The target was a DNA ligase from Bacillales, possibly a single domain of it.

Target sequence: MGEKSVENLLQAIEDSKQNSLERLLFGLGIRYVGSKAAKTLASHFVTIDQLQQASFDDLVAIDEIGNKIADSVVKFFEEDKAERLISELQQLGLNMTYKGPKVTETVDDSPFSGKTVVLTGKLSIFTRQEAKQRIEALGGNVTGSVSKKTDLLIAGEEAGSKLDKAKKFEVEIWDESKFQEILEGETE

Starting minibinder: QDFEEYFSDLKDRMEEVMEEQGDEDEEEEEILEVFARNYNKIFERATTRARILMTLLMLELMDFLDEDDDIDPEEFVEIVETYYKLMIEVAQ

The predicted pose of the binder on its target:
Amino acid sequence: MGEKSVENLLQAIEDSKQNSLERLLFGLGIRYVGSKAAKTLASHFVTIDQLQQASFDDLVAIDEIGNKIADSVVKFFEEDKAERLISELQQLGLNMTYKGPKVTETVDDSPFSGKTVVLTGKLSIFTRQEAKQRIEALGGNVTGSVSKKTDLLIAGEEAGSKLDKAKKFEVEIWDESKFQEILEGETE
Amino acid sequence: QDFEEYFSDLKDRMEEVMEEQGDEDEEEEEILEVFARNYNKIFERATTRARILMTLLMLELMDFLDEDDDIDPEEFVEIVETYYKLMIEVAQ
């Protein structure tokens, strides 16, 4: 492998290290913990250290977390090889903190509260990550796919098939400038 | 039983959904769920070193799928299959 190929791989990996905790939890391969359970756990415990300290009872007290998931999480963190894995990932610079809205935060009457939102196309004012974080902070649920359950599509430049799907399902569509205008109305 | 066989069946179902103008996003979620279950089985048996590489590859895959807005259903399936094969190689 040449030096240039190694640099490209390392850069792609480096870029991915800043993902929110739920992405890391999904990537840790914990049995029965899929993407929904990972997000539930990450939003509730906030850091991997807090999740690691959770008891079985702490876990099953959470809505949507059943006995199988709770047992699996406890077993995963009891193993020495899990501790070594997490230590190695921390040394590599992976983020271990949830970056979305916290469970204890309330968001009243925001334009995104309770809405399923899809981002599509190239955003010029916001990065995709910034847009997602702003929407989630205001109570929205950002998903990658347009479905009949989608309430809003925010379309940047060069929007593709997701825009066509939104039109087919009669989903409300905003451009990025309207998104910015609405966000500015929420800042005080 | 094998990921490749089951995945091939899902690819056939995706093509059928596309021909009938169905909702390919629901099929993409099913493909990811199947991938996740098989990933977890491999991860559970892997060495710590292999697990590190698998975790990093999974994070990169998720970023790639989130950033590329216009992945058609056939391309989506090929991307997921490619990363799964890389993870199998890493786990050996």

Every structure and outcome here was computed, and nothing rests on a binding measurement.

## Step 1: positions 24 and 44

We began by swapping binder E to D at positions 24 and 44. Predicted affinity was essentially unchanged. The shorter D24 lost the salt bridge to target K165, while D44 made a backbone hydrogen bond to target K81, which E44 had only grazed. Loss and gain may have cancelled, and the starting design remained the incumbent.

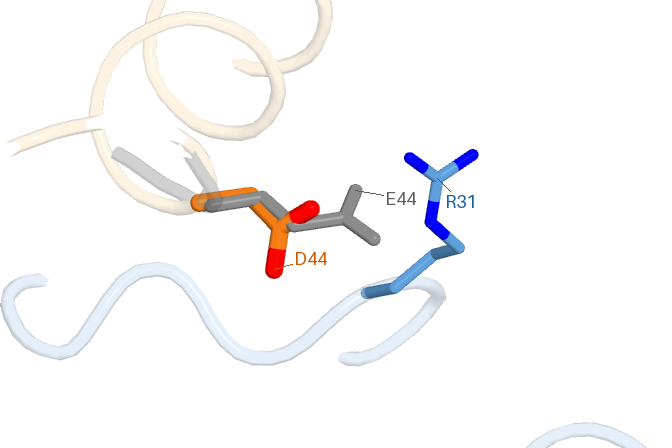
E to D at binder position 44 near target R31, with the old side chain gray, the new one orange and target residues blue. In every panel, a dashed line is a polar contact in that particular model; only those that persist from model to model count as bonds in the text.

## Step 2: positions 39, 43, 62 and 66

Next came Y to T at position 39, F to L at 43, M to R at 62 and D to Y at 66. The calculation disfavored the set, and we kept the incumbent. With no reliable placement for the variant, only the old contacts offered clues. Binder Y39 and F43 had covered the target's G27 to G29 stretch, while binder M62 had lain against target R23 and D66 had paired with its charge. Trading that salt bridge for a neighboring positive charge plausibly hurt.

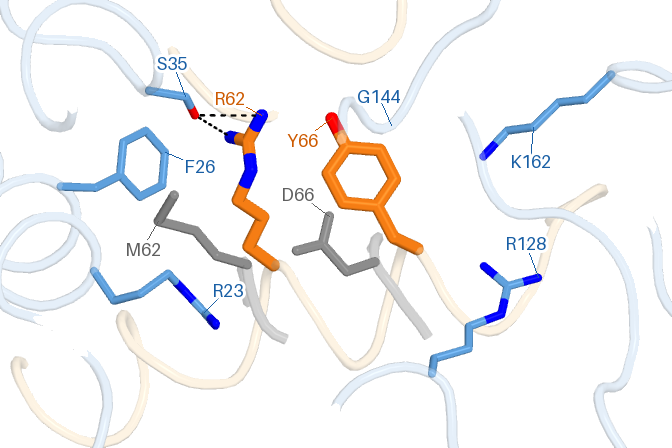
D to Y at binder position 66 and M to R at 62, with target R23, F26 and R128.

## Step 3: positions 21, 36, 43 and 62

Swapping Q to L at position 21, A to V at 36, F to I at 43 and M to L at 62 gave a poorer predicted binder, which was set aside. Its placement was also uncertain. Binder Q21 had been peripheral, but A36 and M62 had touched target F26, and F43 had met target L28, G29 and L85. Those three stayed nonpolar, so shape may have mattered as well as hydrophobicity.

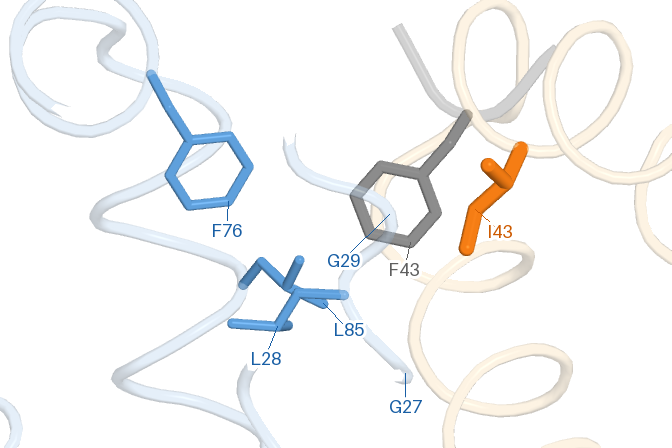
F to I at binder position 43, with target L28, G29 and L85.

## Step 4: positions 36 and 60

Here the swaps were A to H at position 36 and E to I at 60. Predicted affinity increased greatly, and both went into the new incumbent. In the binder's second helix, H36 kept alanine's contact with target F26 and added a hydrogen bond to its backbone, as a ring with polar nitrogens can. In the third helix, I60 rested on target A12 as glutamate had, but without bringing a charge against a methyl group. Either swap, or both, could have supplied the gain.

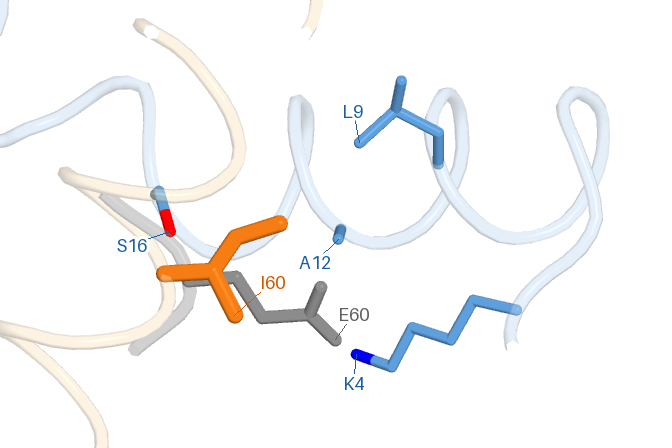
E to I at binder position 60, with target L9, A12 and S16.

## Step 5: positions 39 and 59

For Y to Q at position 39 with L to Y at 59, the predicted effect was strongly negative, so neither was kept. No trustworthy complex emerged. Binder Y39 had lain over target G27 and hydrogen-bonded to its backbone, and L59 had nestled against target N19 and R23. Removing one ring may have uncovered a flat surface, while adding the other may have caused crowding.

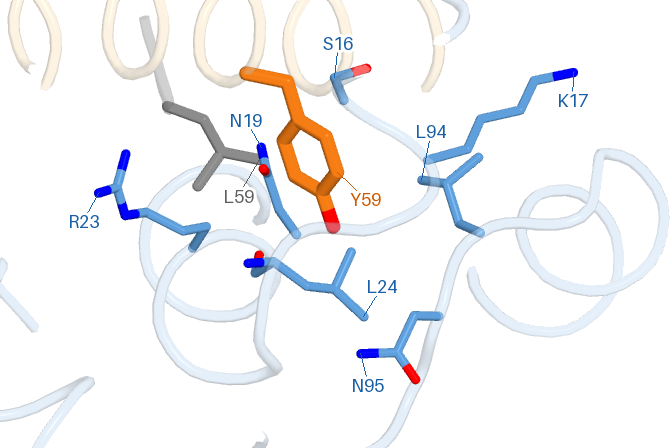
L to Y at binder position 59, with target N19, R23 and L24.

## Step 6: positions 28, 39, 40 and 67

This step combined E to Q at position 28, Y to T at 39, N to S at 40 and E to R at 67. It was heavily disfavored by the calculation, and the incumbent stood. The binder shifted, with T39 losing tyrosine's hold on target G27 and F43 leaving target G29 and L85. Binder positions 28 and 67 lost their hydrogen bonds to target S145 and R128. A new one from binder S40 to the backbone of target G29 apparently could not compensate.

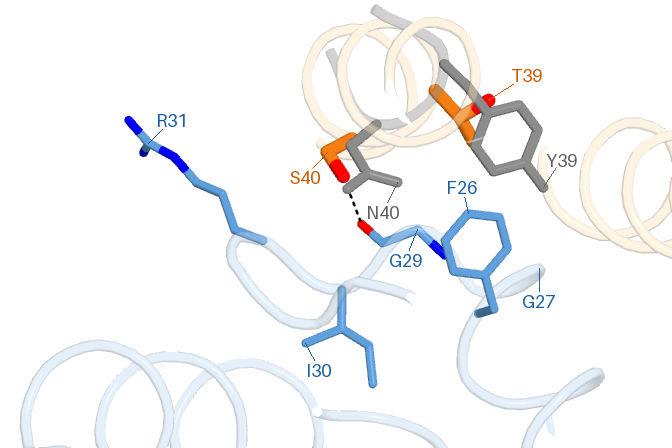
N to S at binder position 40 and Y to T at 39, with target G27, G29 and R31.

## Step 7: positions 52, 59, 62 and 66

A much poorer predicted binder came from I to L at position 52, L to N at 59, M to I at 62 and D to F at 66, and it was dropped. Binder L52 reached further, to target L89 and L92, and I62 kept methionine's partners. However, N59 exchanged packing against target R23 for contact with target S16 and a hydrogen bond to target N19, while F66 gave up salt bridges to target R23 and K132. The weakened hold on that arginine was a likely cost.

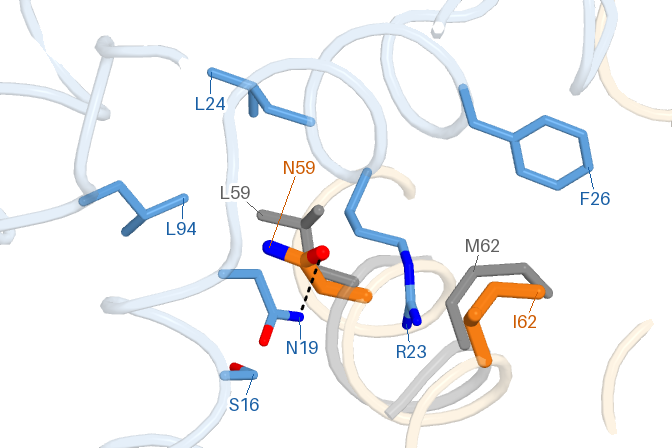
L to N at binder position 59 and M to I at 62, with target N19, R23 and F26.

## Step 8: positions 48, 53, 62 and 63

With T to Q at position 48, L to V at 53, M to A at 62 and D to N at 63, predicted affinity decreased, and the incumbent stayed. Binder Q48 gained a hydrogen bond to the backbone of target K81, N63 preserved one to target N19, and position 53 remained out of steady contact. The clearest losses were that the small A62 no longer reached target F26 and that binder I52 left target L85.

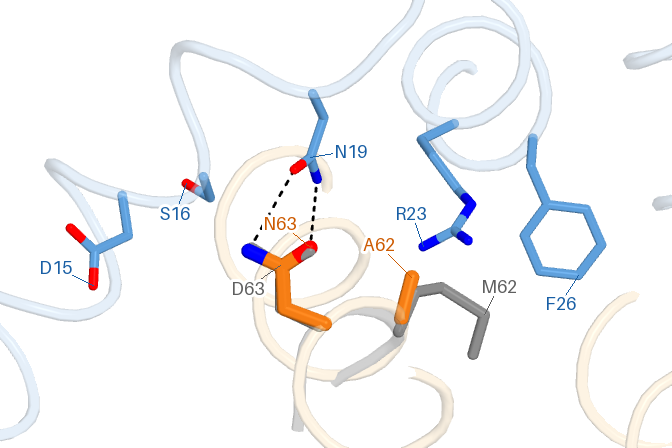
D to N at binder position 63 and M to A at 62, with target N19, R23 and F26.

## Step 9: positions 25, 58, 63 and 69

We then saw D to E at position 25, M to L at 58, D to G at 63 and D to Y at 69. Predicted affinity fell sharply, and nothing was carried forward. The variant could not be placed with confidence. Previously, binder D25 had hydrogen-bonded to target S147, M58 had covered target F26 and G27, and D63 had bonded to target N19. Binder D69, in a loop, had linked target T120, G121 and R128. Tyrosine could not supply that charge, and glycine may have loosened the helix.

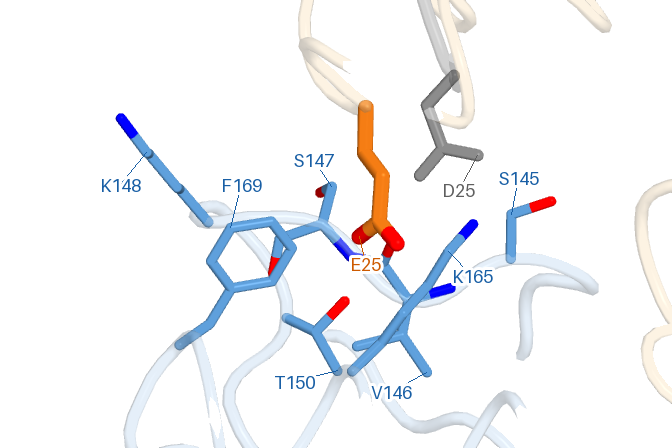
D to E at binder position 25, laid onto the incumbent's pose, with target S145, S147 and K165.

## Step 10: positions 40, 48, 63 and 81

The next swaps were N to V at position 40, T to L at 48, D to N at 63 and E to L at 81. The calculation favored them, and all four entered the incumbent. Binder V40 packed against target R31 as well as G29, and L48 settled onto target R84 and L85, which threonine had only brushed. Binder H36 also gained a hydrogen bond to the backbone of target V33. Since N63 lost its bond to target N19 and binder L81 made no steady contact, added nonpolar packing seemed the likeliest explanation, though no swap was isolated.

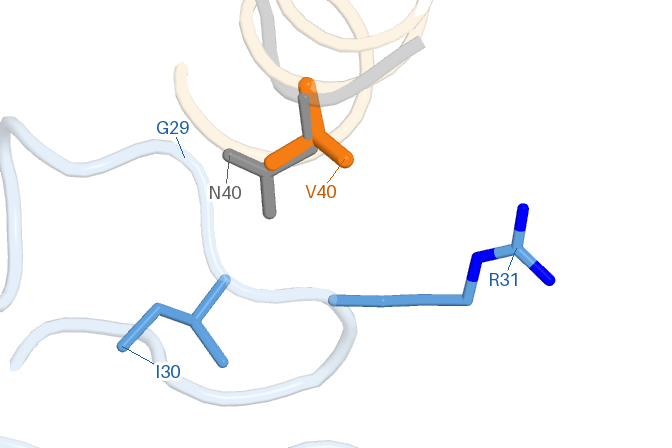
N to V at binder position 40, with target G29, I30 and R31.

## Step 11: positions 29 and 43

E to R at position 29 and F to M at 43 left predicted affinity about level, so the incumbent was retained. Binder position 29 had no steady partner either way. Binder M43 held target L28 but lost G29 and L85, while new hydrogen bonds to target K81 and R23 appeared elsewhere. These may have offset the missing ring.

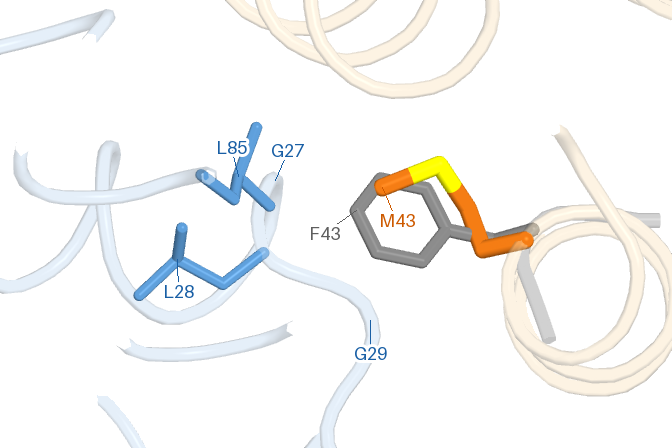
F to M at binder position 43, with target L28, G29 and L85.

## Step 12: positions 24, 33, 51 and 56

After E to Q at positions 24 and 33, R to P at 51 and L to G at 56, the predicted effect was negative, and the swaps were discarded. The binder's new glutamines lost a salt bridge to target K165 and a hydrogen bond to target S35, and G56 had no side chain to meet target L94. Binder P51 removed a like charge beside target K81, but proline and glycine both tend to destabilize helices.

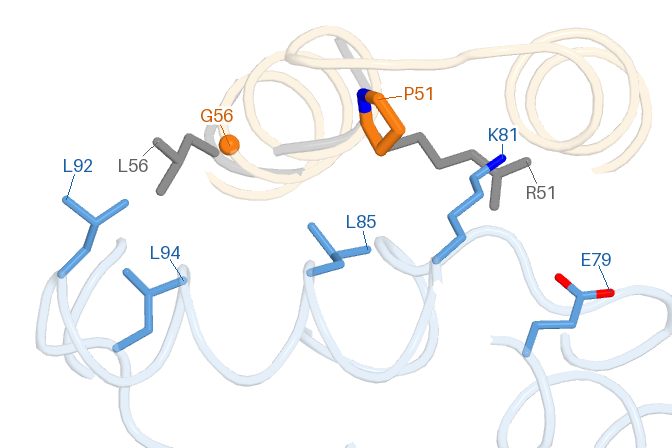
R to P at binder position 51 and L to G at 56, with target K81, L85 and L94.

## Step 13: positions 25 and 39

The calculation was indifferent to D to Q at position 25 with Y to F at 39, and the incumbent stayed. Binder Q25 moved from target S145 to T143 and S147. Binder F39 lost the hydrogen bond to target G27 but still covered target G27 and G29. Because T and Q at this position had appeared only in disfavored variants, the ring probably mattered more than the hydroxyl.

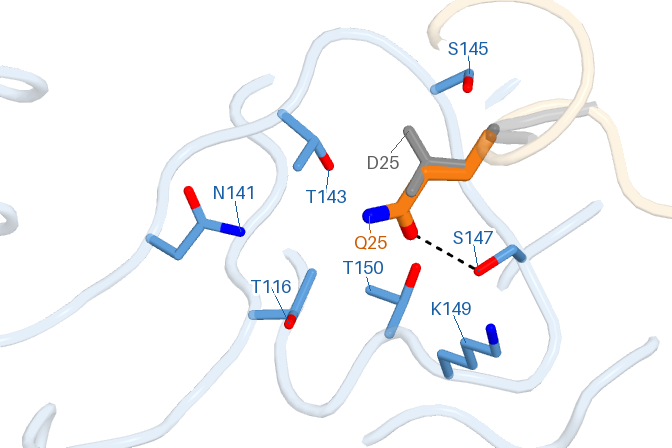
D to Q at binder position 25, with target T143, S145 and S147.

## Step 14: positions 36, 55, 56 and 63

H to F at position 36, T to I at 55, L to W at 56 and N to D at 63 made a poorer predicted binder, which was not kept. Binder F36, I55 and W56 all touched more of the target, and D63 formed a salt bridge with target R23. Yet F36 and I55 could not make their predecessors' hydrogen bonds to the backbone of target F26, V33 and G27. Covering those polar groups without a partner may have outweighed the extra packing.

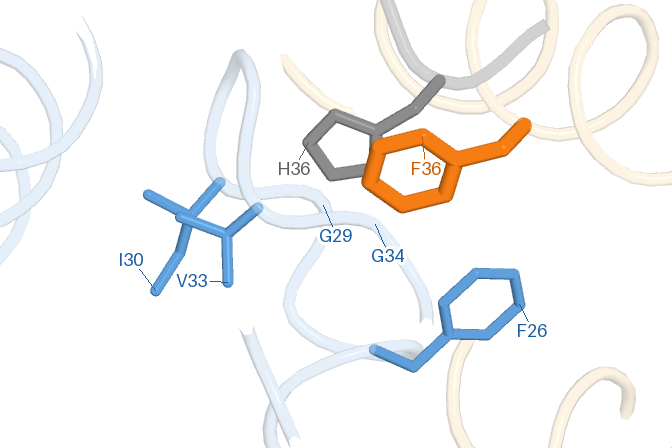
H to F at binder position 36, with target F26, V33 and G34.

## Step 15: positions 23, 25, 43 and 62

Swapping D to E at position 23, D to Q at 25, F to T at 43 and M to Q at 62 decreased predicted affinity, leaving the incumbent in place. Binder E23 and Q25 found no steady partners, and T43 left target L85 and only skimmed L28 and G29. Binder Q62 kept methionine's contacts and added a hydrogen bond to the backbone of target R23, which suggested that the cost lay more in the uncovered nonpolar patch.

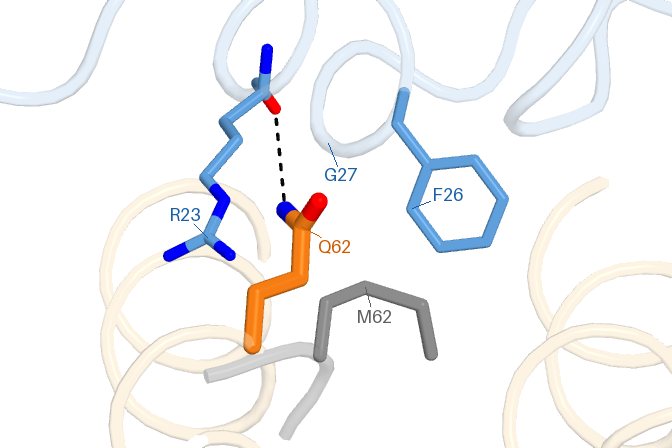
M to Q at binder position 62, with target R23, F26 and G27.

## What this target wanted

The best design came from step 10. It had a confidently modelled interface and was a far better predicted binder than the start, carrying H36, V40, L48, I60, N63 and L81.

Final sequence: QDFEEYFSDLKDRMEEVMEEQGDEDEEEEEILEVFHRNYVKIFERATLRARILMTLLMLILMNFLDEDDDIDPEEFVEIVLTYYKLMIEVAQ

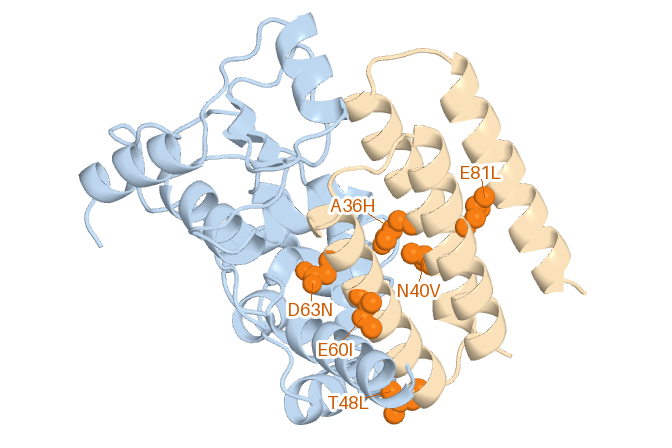
The final complex, with the target pale blue, the binder pale orange and the changed side chains as orange spheres.

Since swaps always came in groups, the lessons for single positions remained inferences. The predictions favored a binder that covered the target's F26 to G29 stretch while satisfying its backbone. That meant hydrogen-bonding side chains at binder H36 and T55, an aromatic ring at 39, and nonpolar V40, M58 and M62.

Around target L85, they favored a large nonpolar residue at binder position 43, either F or M, alongside L48 and I52. Binder L56, L59 and I60 continued that surface toward target L94, L24 and I13. At the edges, binder D66 and D69 supplied negative charge for target R23, R128 and K162.

The calculation disfavored variants that removed the ring at binder position 39, replaced L59, M62 or those two aspartates, or put glycine or proline into the third helix. It also disfavored the variant that traded hydrogen bonds to the target's backbone for nonpolar bulk.